Side-chain edits at the interface of a nanobody and a TetR family regulator

The target is a putative TetR family transcriptional regulator from Gammaproteobacteria: MRDAEQTRQKILEISADEIHKHGFTATSLSAILQRCKVSKGALYHHFPNKMELGYAVFEEIYTPMFLALWQPAVEVDDPIAGLSEFFKLMSTESSCEEVVCGCPLNNLCQEMSAIDEGFRLRILNMQQQLNQLIAINLQRVSAQLRPDIDFSQVAYFIVASFHGSSSLSKSSQNKELFSKVINELCQYIANLRNG

The starting binder is a nanobody, numbered sequentially along its chain: QVQLVESGGGLVQPGGRLRLSCAASGFPFSYLKMQWYRQSPGTERELVAAILRTPGITDYGDSVKGRFTISRDNAKTTVYLEMNSLKPEDTATYYCSADNYFFTYWGRGTQVTVSS

In silico complex, binder last:
């Protein structure tokens, strides 16, 4: 019982690492089996096919981590300042793997949305959850913001700008272009305040 | 925001041992893949050891295999590097790194000096 659940979690974590590095389509099940040191039968016991493995990685690994990344940025007294600080840290912190591999959510959105309905719906659902998280927290401080703000529209713009910035980091293999776009995004966010 | 604070560096004689610690905060620790890197002046930063979120999944640089051990304590939100049989070649600044699949964060580093 505990060994089977640990095996399942090991398969998920190694698969998440492989998918992040190579994309879903290019990820090799044999490479996953080799890294996990499990038999093909053990993997298929937990995940009937590669698509089901991918869905589980998305729902159980990527989605909760992505929401946990954004939650402390907006669930603060001043979400304008929180978002700005979050993006500033992202501009100055980088690793070779993050620069090379990009954002796993954005990567899967681009790769799979036109190819597989199961991924498309899961990605959209996660995007809607993130939109609501940001929009609700901006709405909390609406008295301090310009009137007539569509908070959902603003939240989609913020997330789209972040994902676009991640794409620029990936293609340029550095954070220079990322930082330029993020500087504009931070100005946009600051300008939501009264005035 | 993620903060990483390394400790445990110092001066040690060849053949000695040290234990480095890295306390993590600002993100749920169970979501973090943890790593140790090192860098000597004039060289590129190199991977020393990595430990995944699932216990027991570790990887090591070739020059430290069998001598160094990475471990994690999720209750204390801390990753460790046990360094045994230290050599002058291990002299470097050691950096803690945390990865949540979206971003990687770095500590400020701790100095390890191995000399007679």
């Amino acid at each position: 019982m505990r060994d089977a659940e640990q095996t399942r979690q090991k398969i998920l974590e190694i698969s998440a690492d492989e998918i992040h590095k190579h994309g879903f389509t290019a990820t090799s099940l044999s490479a996953i089996l080799q890294r996990c040191k499990v038999s093909k039968g053990a993997l298929y016991h937990h995940f009937p096919n590669k698509m089901e493995l991918g869905y589980a990685v998305f729902e159980e690994i990527y989605t909760p981590m992505f929401l946990a990344l954004w939650q402390p940025a907006v669930e603060v007294d001043d979400p304008i300042a929180g978002l700005s600080e979050f993006f500033k840290l992202m501009s100055t912190e980088s690793s070779c793997e993050e620069v090379v591999c990009g954002c796993p959510l954005n990567n899967l959105c681009q790769e799979m949305s036109a190819i597989d309905e199961g991924f498309r719906l899961r990605i959209l659902n996660m995007q809607q959850q993130l939109n609501q998280l940001i929009a609700i927290n901006l709405q909390r401080v609406s008295a301090q913001l310009r009137p007539d703000i569509d908070f959902s529209q603003v939240a989609y713009f913020i997330v789209a700008s972040f994902h676009g910035s991640s794409s620029l980091s990936k293609s340029s293999q550095n954070k220079e272009l990322f930082s330029k776009v993020i500087n504009e995004l931070c100005q946009y966010i600051a300008n939501l305040r009264n005035g | 925001q993620v903060q990483l604070v390394e400790s445990g560096g110092g001066l040690v004689q060849p053949g000695g041992r040290l234990r480095l610690s890295c306390a993590a905060s600002g993100f749920p620790f169970s979501y973090l893949k943890m790593q140790w890197y090192r860098q000597s002046p004039g060289t590129e930063r190199e991977l020393v050891a990595a430990i995944l979120r699932t216990p027991g999944i570790t990887d090591y640089g070739d020059s430290v295999k069998g001598r160094f051990t990475i471990s994690r304590d999720n209750a204390k939100t801390t990753v460790y590097l046990e360094m045994n049989s230290l050599k002058p070649e291990d002299t470097a600044t050691y950096y803690c790194s945390a990865d949540n699949y979206f971003f990687t964060y770095w500590g400020r580093g701790t100095q390890v000096t191995v000399s007679s």

All structures and changes in binding described here are computational predictions, and none has been checked by experiment.

The first variant combines Y31F in CDR1 with F102N and F103D in CDR3. Binder Tyr31 rests on target Met65 and Ala68, while binder Phe102 and Phe103 cover a largely hydrophobic target patch that includes Phe66, Leu69, Met90 and Phe162. The combination is predicted to destabilize the complex, so the starting sequence remains the working design. Phe31 keeps the tyrosine's contacts, but the pose shifts and Asn102 and Asp103 only graze the target. Removing both rings from the patch is the likely cost.

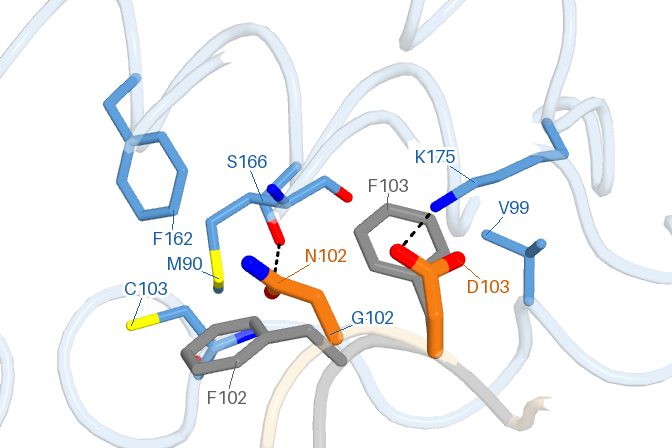
F102N and F103D near target Met90, Cys103 and Phe162, with the old binder overlaid on the new pose, old side chains in gray, new ones in orange and target residues in blue. Dashes in these pictures mark polar contacts in a single prediction; the text follows the consensus of the predictions, so the two can differ.

Y31A, L52P and F102Y alter the binder's contacts with target Met65 and Ala68, with Glu13, and with the hydrophobic patch, respectively. Together they are predicted to be damaging. Tyr102 still covers much of the patch, but Ala31 loses contact, Pro52 hardly reaches Glu13, and binder Tyr101 leaves target Ala16 and Asp17. Lost packing outside the patch may therefore matter more than the added hydroxyl.

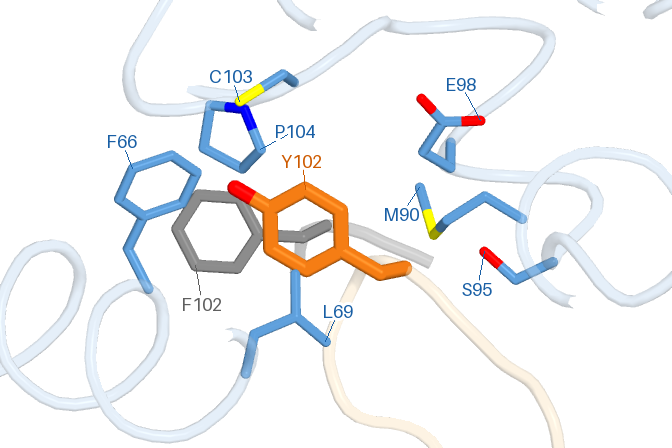
F102Y among target Phe66, Leu69, Met90 and Ser95.

The next variant pairs F27L with Y101S. Binder Phe27 lies against target Ala68 and Leu69, and binder Tyr101 spans target Ala16, Asp17, Ile61 and Met65 while hydrogen bonding to the Glu13 backbone. The prediction is a destabilized complex. Leu27 makes no lasting contact and Ser101 retains only Met65, suggesting that the smaller side chains leave gaps in this pose.

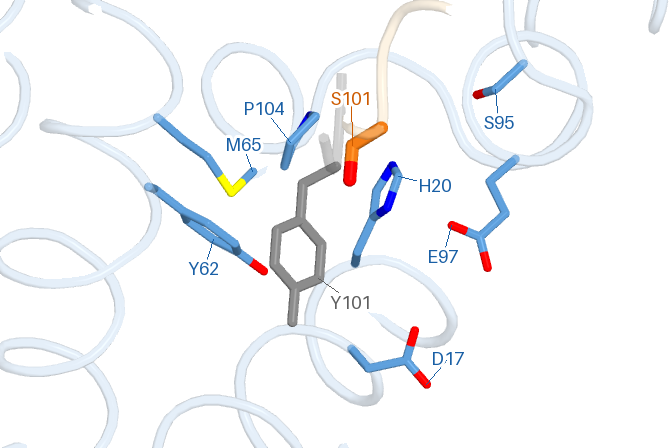
Y101S with target Asp17, His20, Tyr62 and Met65.

Y31W, R53K and Y105T come together. Binder Tyr31 touches target Met65 and Ala68, binder Arg53 meets Met65 and forms a salt bridge with target Glu13, and binder Tyr105 brushes target Leu69. These edits are predicted to be damaging. Trp31 adds target Pro64, but Lys53 loses Met65 and the salt bridge, and Thr105 has no stable partner. Binder Tyr101 also loses part of its hold, so the cost may be spread across the interface.

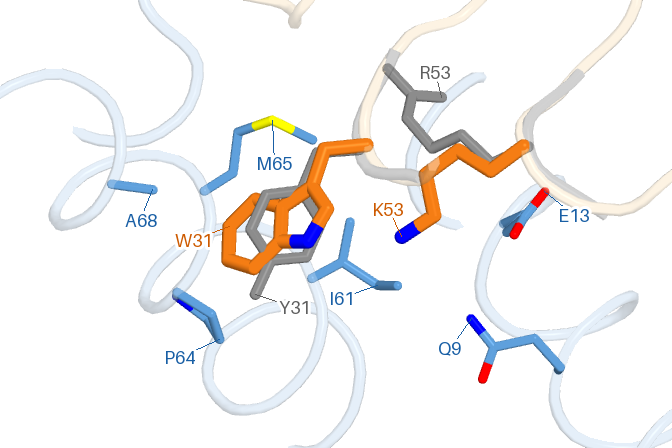
R53K and Y31W beside target Glu13, Pro64, Met65 and Ala68.

In CDR2, P55G replaces a proline with no persistent target contact, and I57V shortens a side chain lying on target Lys10. The pair is predicted to stabilize the complex and enters the working design. Val57 keeps Lys10 and Gly55 gains no partner, although binder Pro28 and Tyr31 now reach target Ala68 and Pro64, respectively. The local contacts do not explain the gain; glycine may let the loop settle more easily.

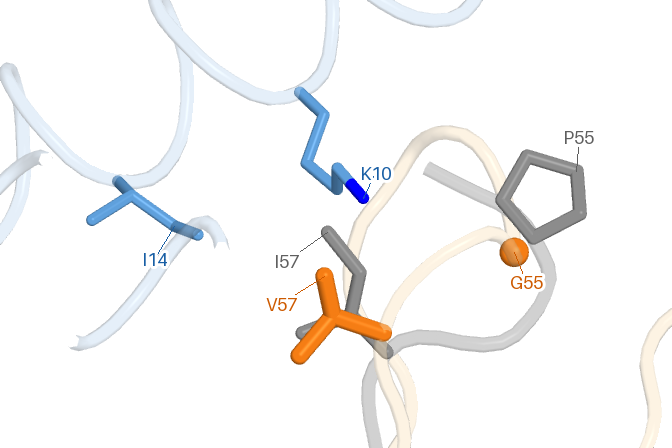
I57V and P55G with target Lys10 and Ile14.

P28H and T54A change binder Pro28, next to target Ala68, and binder Thr54, which touches target Gln9 and hydrogen bonds to Glu13 through both side chain and backbone. This variant is predicted to destabilize the complex and is set aside. His28 makes no steady contact, and Ala54 keeps only the backbone bond. Binder Arg53 and Tyr101 also lose hydrogen bonds to Glu13, a loosening that probably matters when little compensates for it.

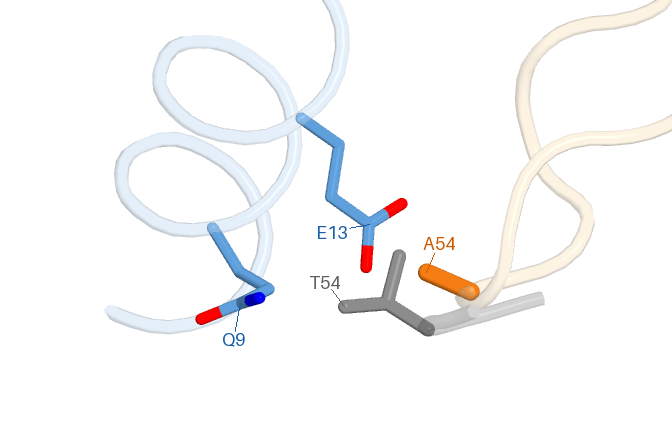
T54A beside target Gln9 and Glu13.

K33W, G56N and F102Q affect a lysine currently without a steady partner, a glycine grazing target Lys10, and a ring on the hydrophobic patch. They are predicted to be tolerated, with no net gain, and are not retained. In a shifted pose, Trp33 lies on target Glu13 and Asp17, and Asn56 skims Gln6. Gln102 keeps part of the patch and hydrogen bonds to target Glu98 and the Val99 backbone. These additions plausibly offset the missing ring.

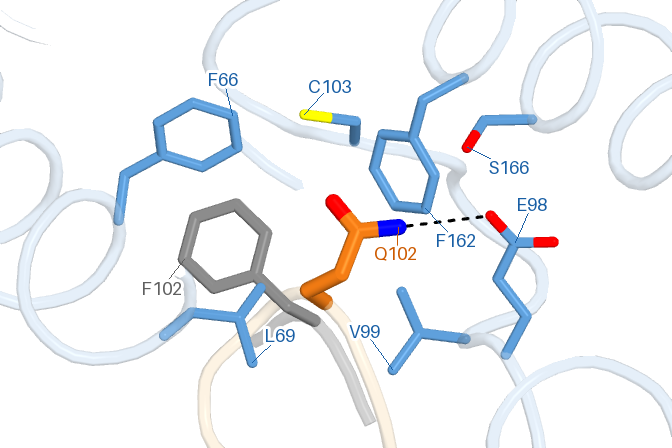
F102Q among target Leu69, Glu98, Val99 and Phe162.

R53Y alone replaces the arginine that touches target Met65 and pairs with Glu13. Predicted stability is essentially unchanged, and the working design keeps arginine. Tyr53 lies against both target residues without the salt bridge or the backbone hydrogen bond, which suggests that a positive charge is dispensable here.

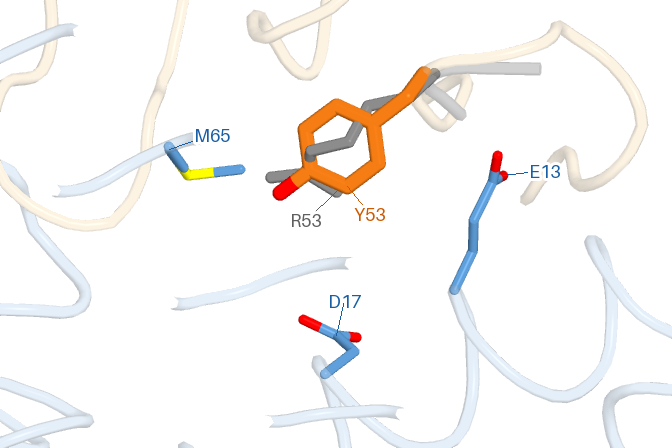
R53Y with target Glu13, Asp17 and Met65.

G56Y puts a ring where glycine makes only glancing contact with target Lys10. The edit is predicted to be advantageous and is carried forward. Tyr56 settles against target Gln6 and Gln9, while binder Lys33 gains salt bridges to target Asp17 and Glu97. The benefit belongs to this single edit, and probably comes from covering more of the target's first helix, perhaps aided by the new charge pairs.

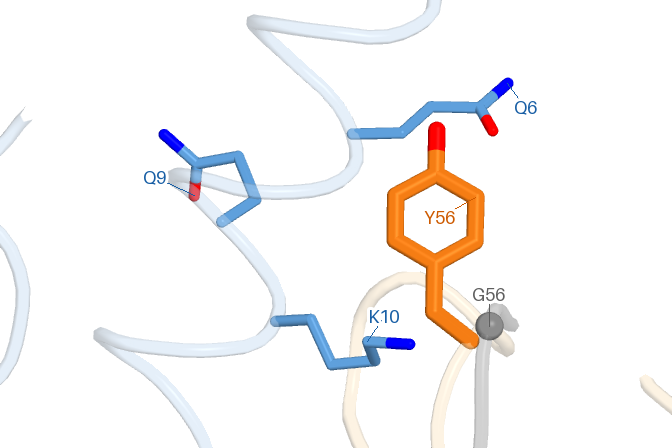
G56Y beside target Gln6, Gln9 and Lys10.

Y31D, Y101F and F102L alter three aromatic binder residues. Tyr31 covers target Pro64, Met65 and Ala68, Tyr101 reaches from target Ala16 and Asp17 to Pro104, and Phe102 occupies the patch. The variant is predicted to be severely damaging. Asp31 loses contact, Phe101 gives up Ala16, Asp17 and Ile61, and Leu102 covers less of the patch. A carboxylate is probably ill suited to the nonpolar surface facing position 31, though its share of the loss cannot be separated.

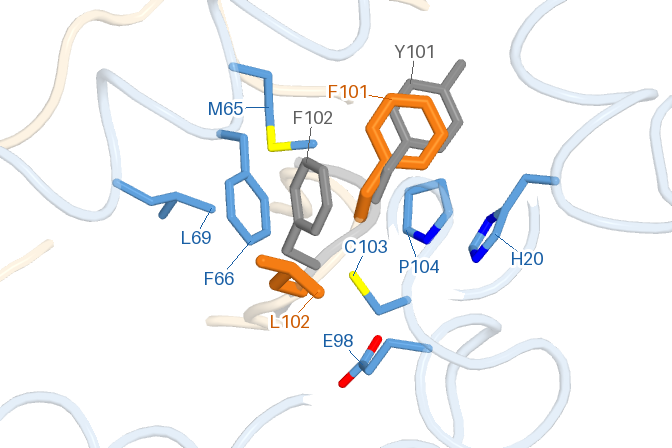
Y101F and F102L among target His20, Met65, Phe66 and Leu69.

L52K introduces a charge where leucine rests against target Glu13. On its own, it is predicted to destabilize the complex. Lys52 forms a salt bridge with target Asp17 but also approaches target Arg35, and binder Tyr101 loses its contact with Asp17. In this pose, repulsion and disturbed packing may outweigh the new pairing.

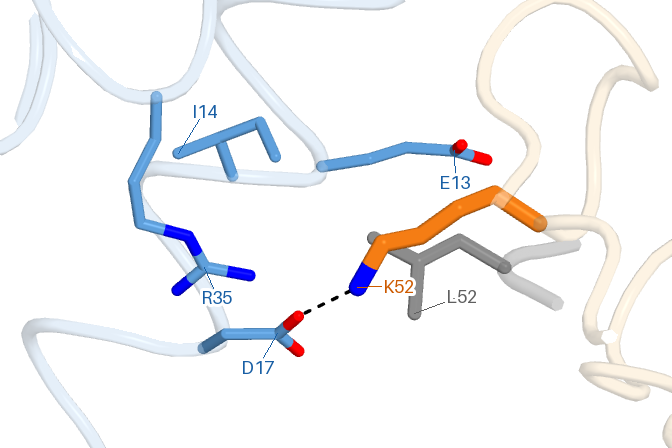
L52K with target Glu13, Asp17 and Arg35.

Another variant joins L52K to T54G and N100V. Binder Leu52 and Thr54 both engage target Glu13, while binder Asn100 scarcely reaches target Met65 and Leu69. This set is predicted to stabilize the complex greatly and becomes the working design. The pose shifts, and Lys52 bridges target Asp17 and Glu97, although target Lys21 is close. Gly54 keeps a backbone bond to Glu13, binder Tyr56 gains one, and Val100 rests on Leu69. Since L52K alone is unfavorable, one or both accompanying edits probably permit an arrangement that suits the lysine.

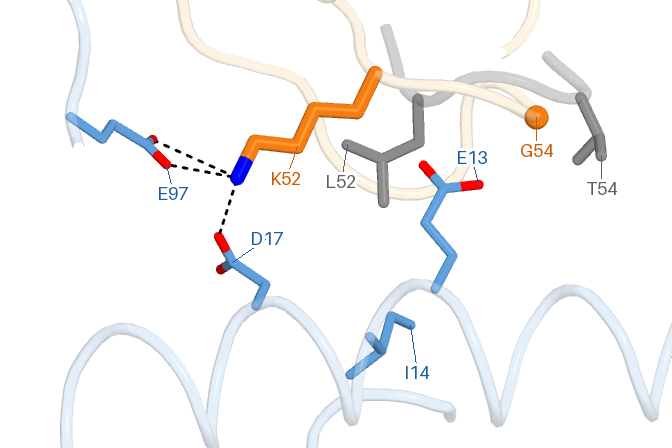
L52K and T54G near target Glu13, Asp17 and Glu97.

Y101S is now made alone, in a pose where binder Tyr101 touches target Met65, Phe66, Leu69, Glu98 and Pro104 and bonds to the Tyr62 backbone. It is predicted to be tolerated, without benefit, and tyrosine stays. Ser101 keeps only Leu69, while binder Val100 picks up Met65. The contacts do not readily explain why so much packing can be spared.

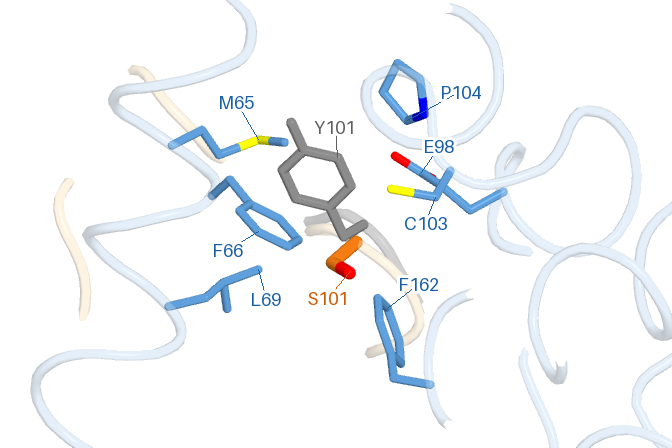
Y101S among target Met65, Phe66, Leu69 and Glu98.

G55F and F102M replace a glycine at the edge of target Glu13 and a ring now surrounded by target residues including Met90, Val99, Cys103, Phe162, Ser166 and Phe178. A strongly destabilized complex is predicted. Met102 loses Cys103, Phe162 and Ser166, and although Phe55 forms a backbone bond to Glu13, binder Gly54 loses its own. Poorer filling of the pocket, a distorted CDR2 loop or both could be responsible.

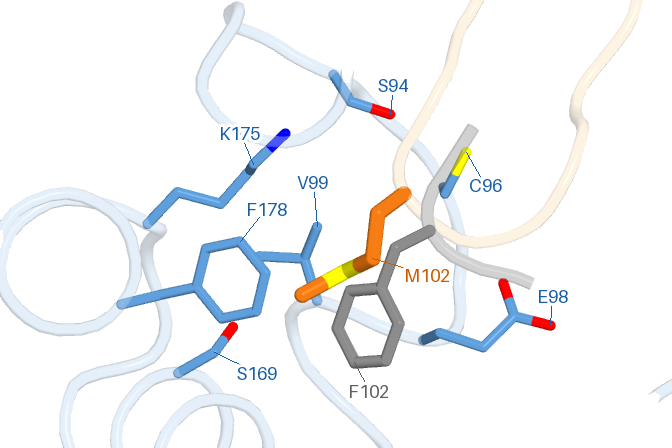
F102M with target Ser94, Glu98, Val99, Lys175 and Phe178.

V57I, Y101K and F102L change the valine now on target Glu13, Ile14 and Asp17, the tyrosine spanning target Met65 and Glu98, and the ring in the pocket. The combination is predicted to be damaging and is not kept. Lys101 forms a salt bridge with Glu98, but Ile57 loses Glu13, including its backbone bond, and Leu102 no longer reaches target Met90, Cys103 or Ser166. The charge pair apparently cannot repay these losses.

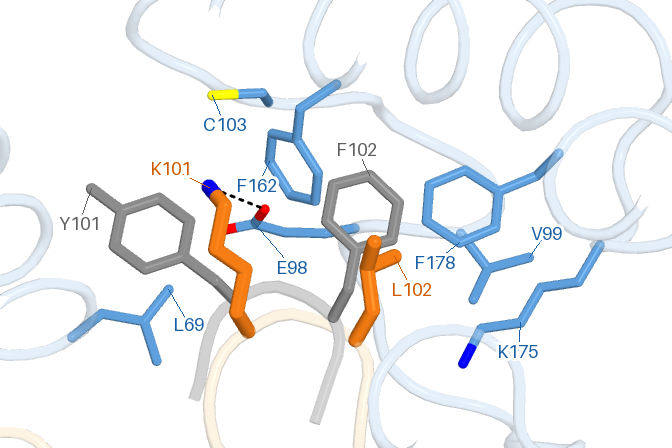
F102L and Y101K among target Leu69, Glu98, Phe162 and Phe178.

The best design overall carries L52K, T54G, P55G, G56Y, I57V and N100V, and is predicted to form a far more stable complex than the starting nanobody, with a confidently modelled interface: QVQLVESGGGLVQPGGRLRLSCAASGFPFSYLKMQWYRQSPGTERELVAAIKRGGYVTDYGDSVKGRFTISRDNAKTTVYLEMNSLKPEDTATYYCSADVYFFTYWGRGTQVTVSS

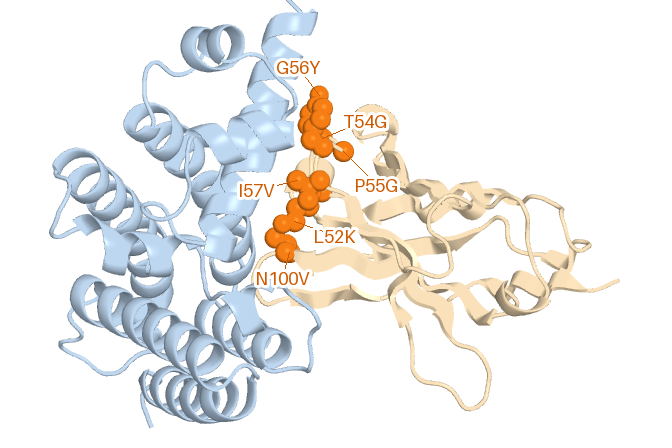
The whole final complex, with the target in pale blue, the binder in pale orange and side chains that differ from the start as orange spheres.

The predictions favor a binder that covers the target's nonpolar surfaces with aromatic side chains. Binder Phe102 fills the pocket around target Met90, Cys103 and Phe162, with binder Phe103 alongside on target Leu69, Phe86 and Leu89. Binder Phe27 and Tyr31, joined by Val100, cover the target helix from Pro64 to Leu69. Along the target's first helix, the favored CDR2 has tyrosine at 56, valine at 57 and glycines at 54 and 55, and holds target Glu13 through backbone hydrogen bonds. Binder Lys52 is favored only in the company of Gly54 and Val100, where it reaches both target Asp17 and Glu97.

Binder position 53 accepts tyrosine in the earlier pose, and position 101 accepts serine in the final one. The predictions disfavor variants with a small or acidic residue at 31, leucine or methionine at 102, or polar residues at both 102 and 103, although all of this evidence comes from combined edits. They also argue against adding a salt bridge at the expense of hydrophobic packing.